User: An alanine, with almost no side chain to offer, sits amid the larger residues of this helical site. The target is a GAF domain-containing protein from Lamprobacter modestohalophilus, and the binder is a nanobody.

Target sequence: MDSTLKGTIHRQREAIARTLHEPIAQIAGACAAVWSDRAQLNEVLMAGCGHIPSCGALFVVDPAGRQISDTVSATGAESADVGRDRSTRPYMREAVPAWGFLLSDAYVGLVSHRPSLTALHVVRRDWELLGYVGATFISKICR

Starting nanobody: QVQLQESGGGLVQPGGSLRLSCAASGTFHKIRFEGWYRQAPGKERELVASIFKRIPGFYAESVEGRFTISRDNVKNTLYLQMNSLKPEDTAMYYCRDFFMSSWGQGTQVTVSS

This is the structural model for those sequences.
């Protein structure tokens, strides 16, 4: 990959991360308020999904990486992934910075089989890590 | 904690309009993440619209194009403008603060000829 293309990809990822951080952080804060209630977690995700541009999927996992919410997208909420173990996924293995937000490197999605990115934000209450909000974006280029 | 009070409901003919208000007082987050829900008798409650930092983020398909969510930060009041009302819009309407996980008491909207 030539240096001009690498520079363009890097700038695009930085711009995406800046756009995504605040809405995902706010969703994470709202999730903390209702953490043990799956129906209310799903409602928070549905309410927040439209503030995340081009979001393919929005979900919540516990600290061990187990999905505890429906998967929410522009088309609605789906329960098929509740209980799914995401702990071995690439975005769960990356170090989350001190301020609690990460946009992953690209990886191949298990369901979509397409290059994907996931943004993660910690969910905290009273200094306790409760889990993470994740937002997955599927590349349209390799479709 | 935040206290929420809805108002503006009532009886209206099909095709009519209503504007619901939700006044917030007490302790709440500086940045607001809020929504309107509705619940008809015998049905599950339904998210109608949501707003974050004065930008709408969600409308239920059944109300898109007819309802508008908005917020007045000076009055600390959330609004739902409801136009072209249909009998199917008959429900108790509630406002919610997502950060504080708080609900109002509700205001009834009844659409009938």
């Amino acid at each position: 990959m030539d240096s001009t293309l690498k520079g363009t990809i890097h700038r695009q990822r930085e711009a995406i991360a800046r756009t995504l951080h605040e809405p995902i952080a706010q969703i994470a804060g709202a999730c903390a308020a209702v953490w043990s209630d799956r129906a209310q977690l799903n409602e928070v995700l549905m309410a927040g999904c439209g503030h995340i541009p081009s979001c393919g999927a929005l979900f919540v996992v516990d600290p061990a990486g187990r999905q505890i919410s429906d998967t929410v997208s522009a088309t609605g909420a789906e329960s098929a992934d509740v209980g799914r173990d995401r702990s071995t996924r690439p975005y769960m293995r990356e170090a989350v910075p001190a301020w609690g937000f990460l946009l992953s490197d690209a990886y191949v999605g298990l369901v979509s089989h397409r290059p994907s990115l996931t943004a993660l934000h910690v969910v905290r209450r009273d200094w306790e890590l409760l889990g993470y909000v994740g937002a997955t974006f599927i590349s349209k280029i390799c479709r | 904690q935040v206290q929420l009070q809805e108002s503006g409901g009532g009886l209206v003919q099909p095709g009519g309009s209503l504007r619901l208000s939700c006044a917030a007082s007490g302790t709440f987050h500086k940045i607001r993440f809020e929504g309107w829900y509705r619940q008809a008798p015998g049905k599950e409650r339904e998210l109608v619209a949501s707003i974050f930092k004065r930008i709408p983020g969600f409308y239920a398909e059944s109300v898109e194009g007819r309802f508008t969510i908005s917020r007045d930060n000076v009055k600390n009041t959330l609004y739902l403008q409801m136009n072209s009302l249909k009998p199917e819009d008959t429900a108790m309407y509630y406002c919610r603060d997502f950060f504080m996980s708080s609900w109002g008491q509700g205001t009834q909207v009844t659409v009938s000829s």

How do the two meet?

Reply: That alanine is the target's Ala47, and the binder's Phe33, Leu47, Ser50 and Phe98 all rest against it. Nearby, target Glu22 forms a salt bridge with binder Lys53, and target Glu43 with binder Arg45 and Arg96. Numbering is sequential along each chain and follows no antibody scheme. All structures are computed, and each effect comes from a model's rating of the interface, with nothing measured. Each mutant is compared with the parent, meaning the best design so far.

User: What happens on changing the binder's phenylalanine 98 to valine?

Reply: The mutant underperforms in silico. In the parent, this CDR3 ring lies against target Ala47, whereas with valine the model cannot place the binder reliably. A short, branched side chain probably cannot reach far enough to cover the alanine.

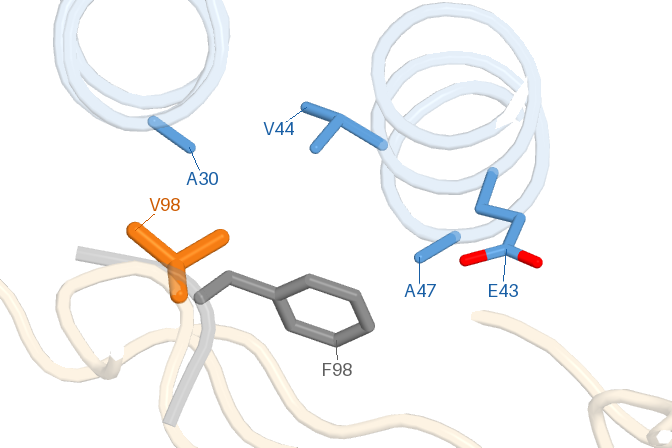
Phenylalanine 98 to valine, laid onto the parent's pose near target Ala30, Glu43, Val44 and Ala47, with the old side chain gray, the new one orange and target residues blue. These views use one predicted model apiece and draw its polar contacts as dashes; the text counts only contacts that most of the models share.

User: And lysine 53 to alanine, in CDR2?

Reply: The predicted effect is negative. Lys53 both leans on target Glu22 and pairs with its charge. Alanine can supply neither the reach nor the charge, which may be why no dependable pose emerges.

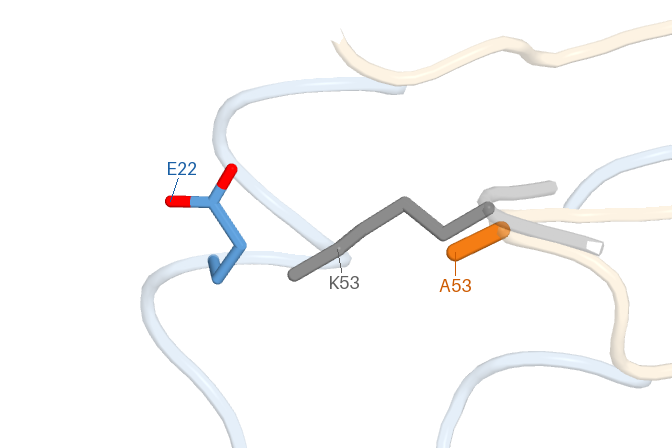
Lysine 53 to alanine, beside target Glu22.

User: What about phenylalanine 98 to alanine?

Reply: This mutant is inferior by the score, and its docking is uncertain. Alanine, like valine, is nonpolar but much smaller than the ring that covers target Ala47. Together the two results suggest that this position needs bulk as well as hydrophobicity.

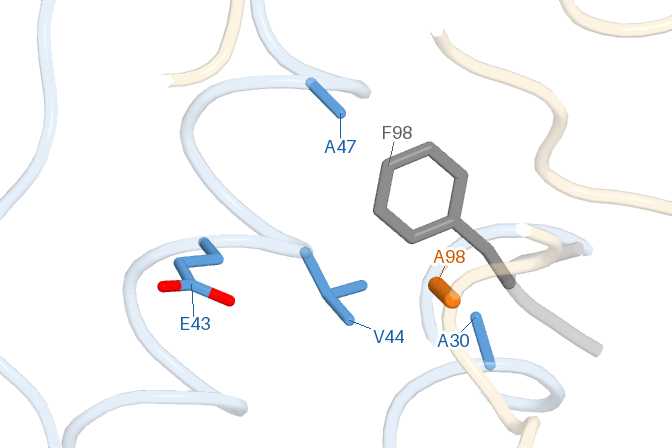
Phenylalanine 98 to alanine, overlaid on the parent's pose with target Ala30, Glu43, Val44 and Ala47.

User: How does serine 50 to tyrosine fare?

Reply: It is predicted to destabilize the complex severely. Ser50, in CDR2, sits against target Ala47 and hydrogen bonds to its backbone. The mutant has no trustworthy pose, but a hydroxyl so close to the target's main chain likely leaves no room for an aromatic ring.

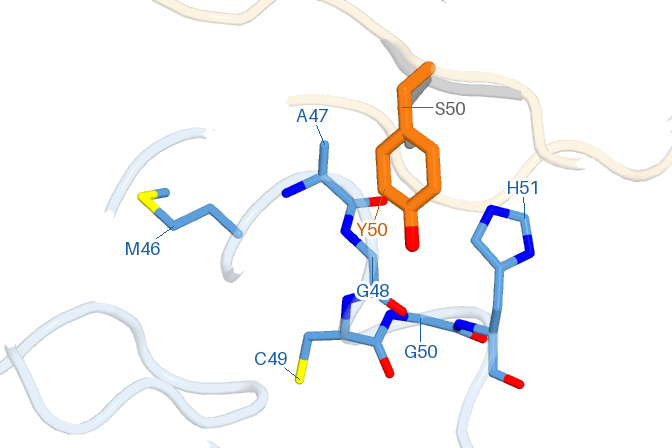
Serine 50 to tyrosine, placed on the parent's pose beside target Met46 through His51.

User: What does arginine 32 to asparagine do in CDR1?

Reply: It outperforms the parent in silico, so Asn32 is carried forward. The arginine has no consistent partner on the target, while the asparagine just grazes target Gln26. A compact, neutral amide may suit this polar edge better than a long, unpaired charge, though so light a contact hardly explains the gain.

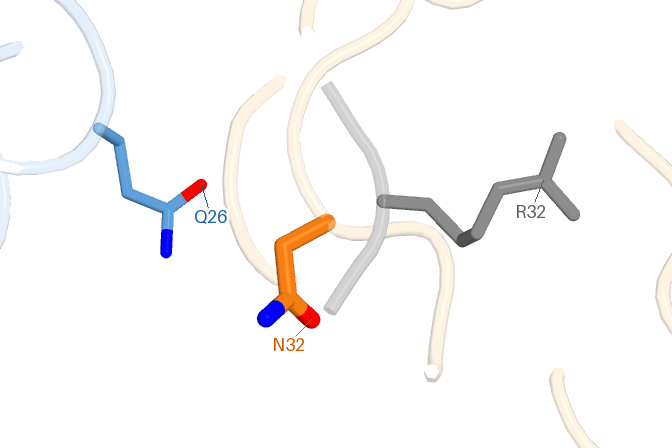
Arginine 32 to asparagine, next to target Gln26.

User: With Asn32 in place, what comes of lysine 53 to alanine?

Reply: The predicted effect is strongly negative. Again the substitution removes the packing and salt bridge with target Glu22, and again the model finds no convincing arrangement. In both backgrounds, the binder seems to rely on a positive charge near that glutamate.

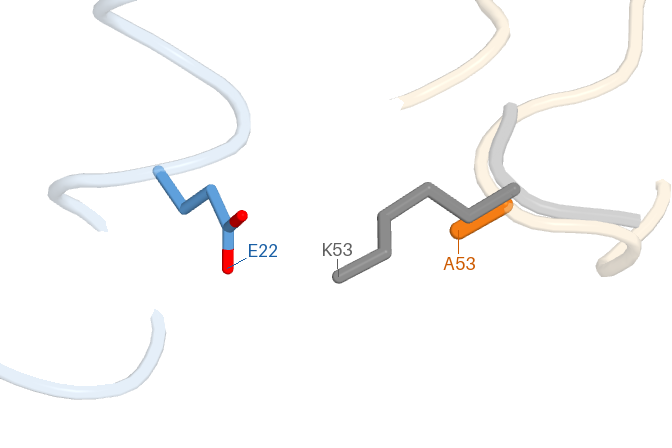
Lysine 53 to alanine in the Asn32 background, with target Glu22.

User: And glycine 57 to threonine?

Reply: The mutant is far inferior by the score. Gly57, in CDR2, only brushes target Gly50 and His51, yet with threonine the binder's placement becomes unreliable. Glycine permits close approaches and unusual backbone angles, so a branched side chain may crowd the target or distort the loop.

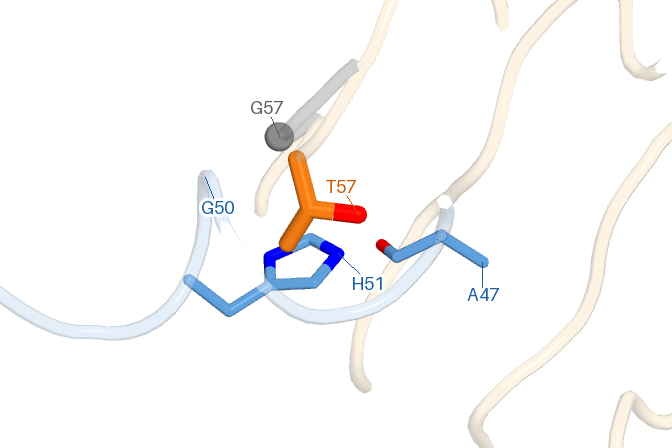
Glycine 57 to threonine, superimposed on the parent's pose near target Ala47, Gly50 and His51.

User: What is the effect of serine 101 to arginine in CDR3?

Reply: It underperforms by a wide margin in silico. The serine makes glancing contact with target Ala33, Val34 and Gln40, and the arginine mutant yields no credible pose. A long, charged side chain is probably hard to accommodate in this partly nonpolar corner.

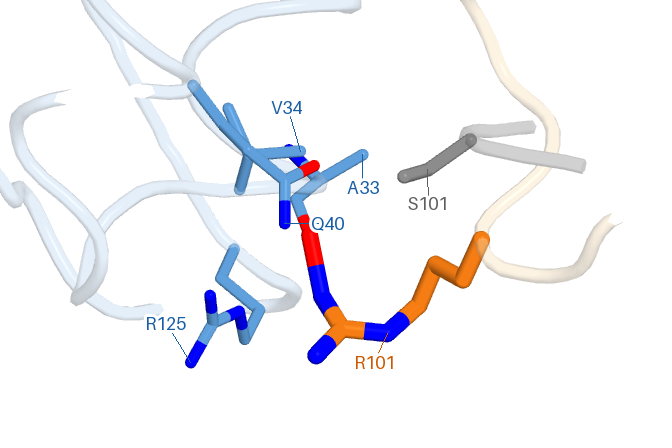
Serine 101 to arginine, with target Ala33, Val34, Gln40 and Arg125.

User: How about arginine 54 to serine in CDR2?

Reply: The substitution is predicted to destabilize the complex. Neither the arginine nor the serine touches the target consistently, so direct contacts do not account for this. A weaker long-range attraction to the site's glutamates is one possibility.

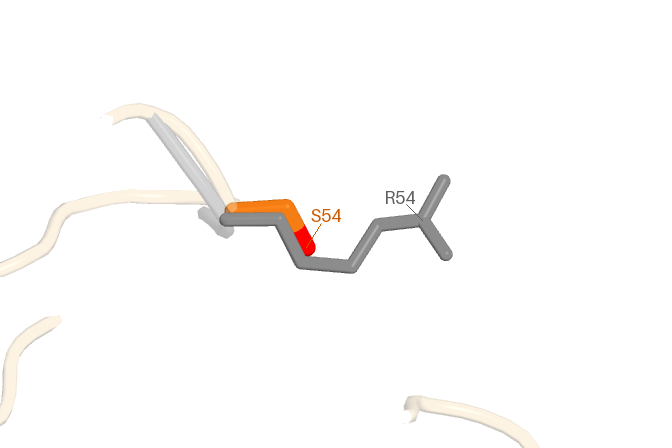
Arginine 54 to serine, with no target residue close enough to be drawn.

User: What follows from phenylalanine 52 to leucine?

Reply: This mutant is superior by the score and becomes the parent, with both Asn32 and Leu52. The CDR2 phenylalanine lies against target Glu22, Pro23, Gln26 and His51, and leucine keeps all of these except Glu22. Elsewhere, binder Tyr37 loses touch with target Glu43, and binder Phe58 with target Met46. Leucine may fit the patch more comfortably than a broad, rigid ring, but the lost contacts do not themselves explain the improvement.

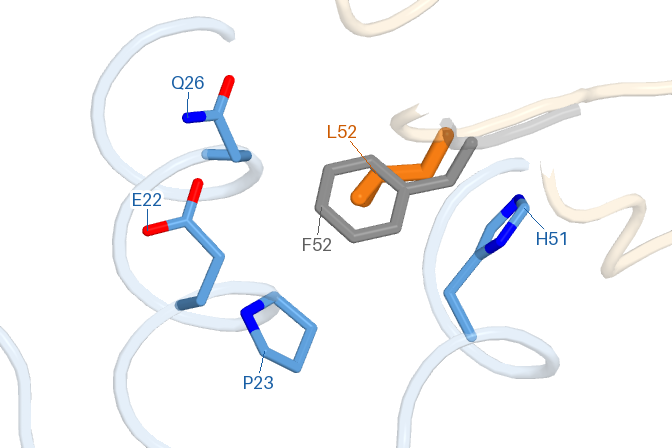
Phenylalanine 52 to leucine, among target Glu22, Pro23, Gln26 and His51.

User: And arginine 96 to tyrosine?

Reply: A large destabilization of the complex is predicted. Arg96, at the base of CDR3, hydrogen bonds to target Gln40 and forms a salt bridge with target Glu43. Tyrosine can donate a hydrogen bond but has no positive charge, and the mutant has no well-defined docking. The loss of the ion pair is a likely cause.

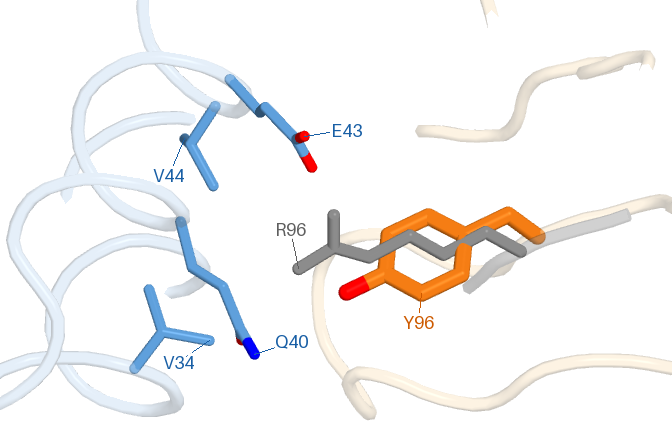
Arginine 96 to tyrosine, near target Val34, Gln40, Glu43 and Val44.

User: What does the model make of phenylalanine 99 to aspartate in CDR3?

Reply: The predicted effect is strongly positive, and Asp99 joins Asn32 and Leu52 in the parent. The ring rests on target Gln26 and Gly29, whereas the aspartate only skims target Ala30 and Ala33.

The telling changes are in CDR2. Binder Ser50 gains a backbone hydrogen bond with target His51, binder Lys53 gains one with target Gln26, and binder Arg54 forms a salt bridge with target Glu22. In exchange, Lys53 stops leaning on Glu22, and binder Arg96 loses its hydrogen bond to target Gln40. Removing the ring plausibly lets the nanobody settle differently, so the benefit may owe little to the aspartate's charge.

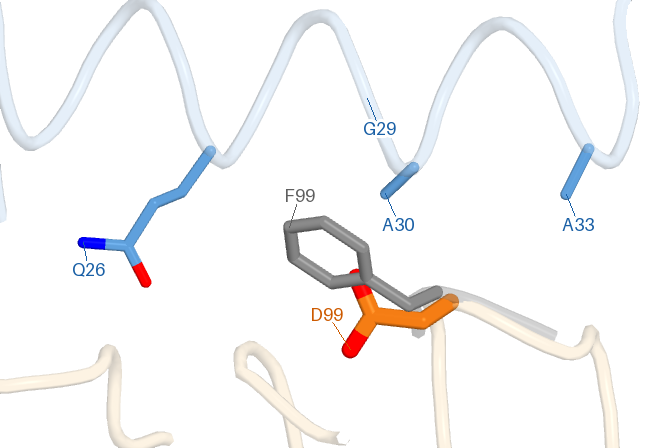
Phenylalanine 99 to aspartate, alongside target Gln26, Gly29, Ala30 and Ala33.

User: On that parent, how does serine 50 to glycine do?

Reply: It is markedly inferior by the score. Ser50 now hydrogen bonds with target His51 as well as the backbone of target Ala47, and still sits against that alanine. Glycine removes the hydroxyl and loosens the chain, and the predicted pose is no longer dependable. Given the tyrosine result, the position appears to need a side chain that is both small and polar.

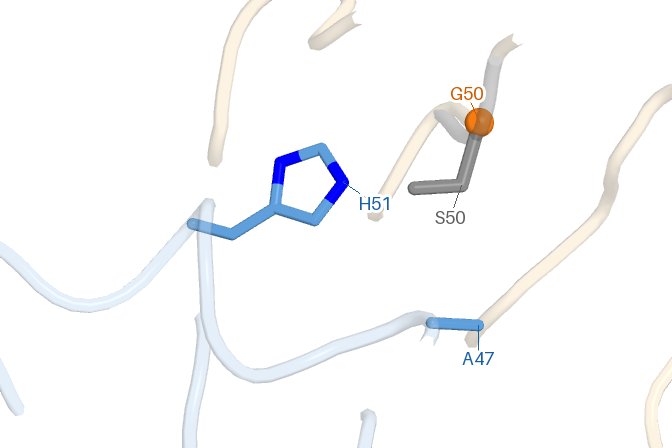
Serine 50 to glycine, mapped onto the parent's pose with target Ala47 and His51.

User: And arginine 54 to serine in this background?

Reply: The mutant underperforms in silico. Arg54 here lies against target Glu22 and pairs with its charge, while serine makes no lasting contact. Binder Lys53 takes over the packing and salt bridge, and binder Ile55 leaves Glu22 while gaining a backbone hydrogen bond with target His51. However, the backbone hydrogen bonds of Ser50 with His51 and Lys53 with Gln26 are lost, so the rearrangement seems to compensate only in part. Serine also trails in the earlier parent, where Arg54 has no partner, so the salt bridge is probably not the whole explanation.

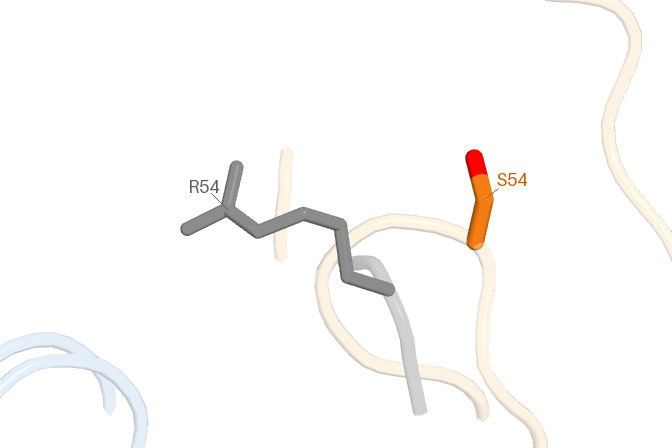
Arginine 54 to serine, with the parent laid onto the mutant's pose and no target residue near enough to be drawn.

User: What about phenylalanine 33 to leucine in CDR1?

Reply: The predicted effect is negative and large. Phe33 nestles against target Ile27, Ala30, Ala47 and Gly48, and with leucine the model cannot settle on a pose. Those small alanines and the glycine presumably leave a hollow that a flat ring fills better than leucine can.

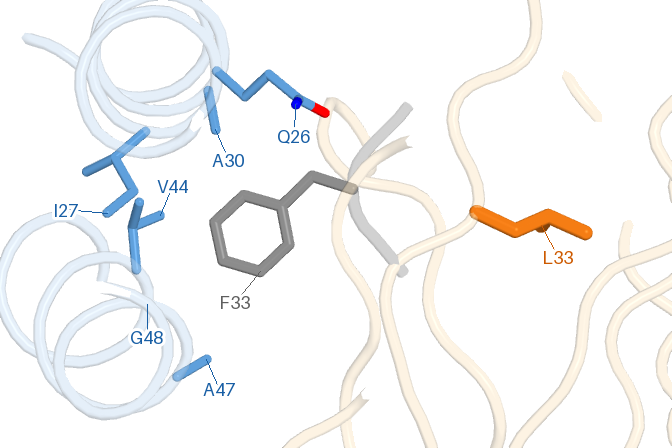
Phenylalanine 33 to leucine, set on the parent's pose among target Gln26, Ile27, Ala30, Val44, Ala47 and Gly48.

User: Which design is best overall?

Reply: It is the one combining arginine 32 to asparagine, phenylalanine 52 to leucine and phenylalanine 99 to aspartate. It is far superior to the starting nanobody by the score, and its interface is predicted with confidence.

Final sequence: QVQLQESGGGLVQPGGSLRLSCAASGTFHKINFEGWYRQAPGKERELVASILKRIPGFYAESVEGRFTISRDNVKNTLYLQMNSLKPEDTAMYYCRDFDMSSWGQGTQVTVSS

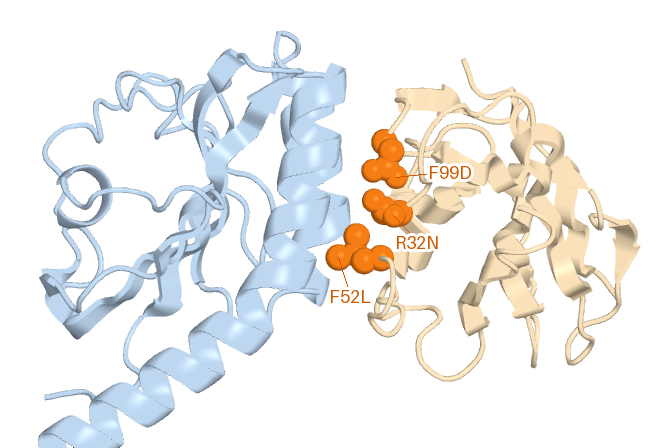
The whole final complex, with the target pale blue, the binder pale orange and the side chains that differ from the start as orange spheres.

User: So what does this target want from a binder?

Reply: The predictions favor aromatic cover around target Ala47, with binder Phe33 reaching Ile27, Ala30 and Gly48, and binder Phe98 reaching Val44. Beside them, they favor a small hydroxyl at binder position 50, hydrogen bonded with target Ala47 and His51.

They also favor positive charges facing the target's glutamates: binder Arg96 for Glu43, and the Lys53 and Arg54 pair near Glu22. Leucine is preferred to phenylalanine at binder position 52, against target Pro23, Gln26 and His51. At the edges, asparagine is preferred to arginine at binder position 32, and aspartate to phenylalanine at 99.

On the binder, the predictions argue against shrinking the rings at 33 and 98, removing the charges at 53, 54 and 96, replacing Ser50 with something bulky or with glycine, and enlarging Gly57 or Ser101.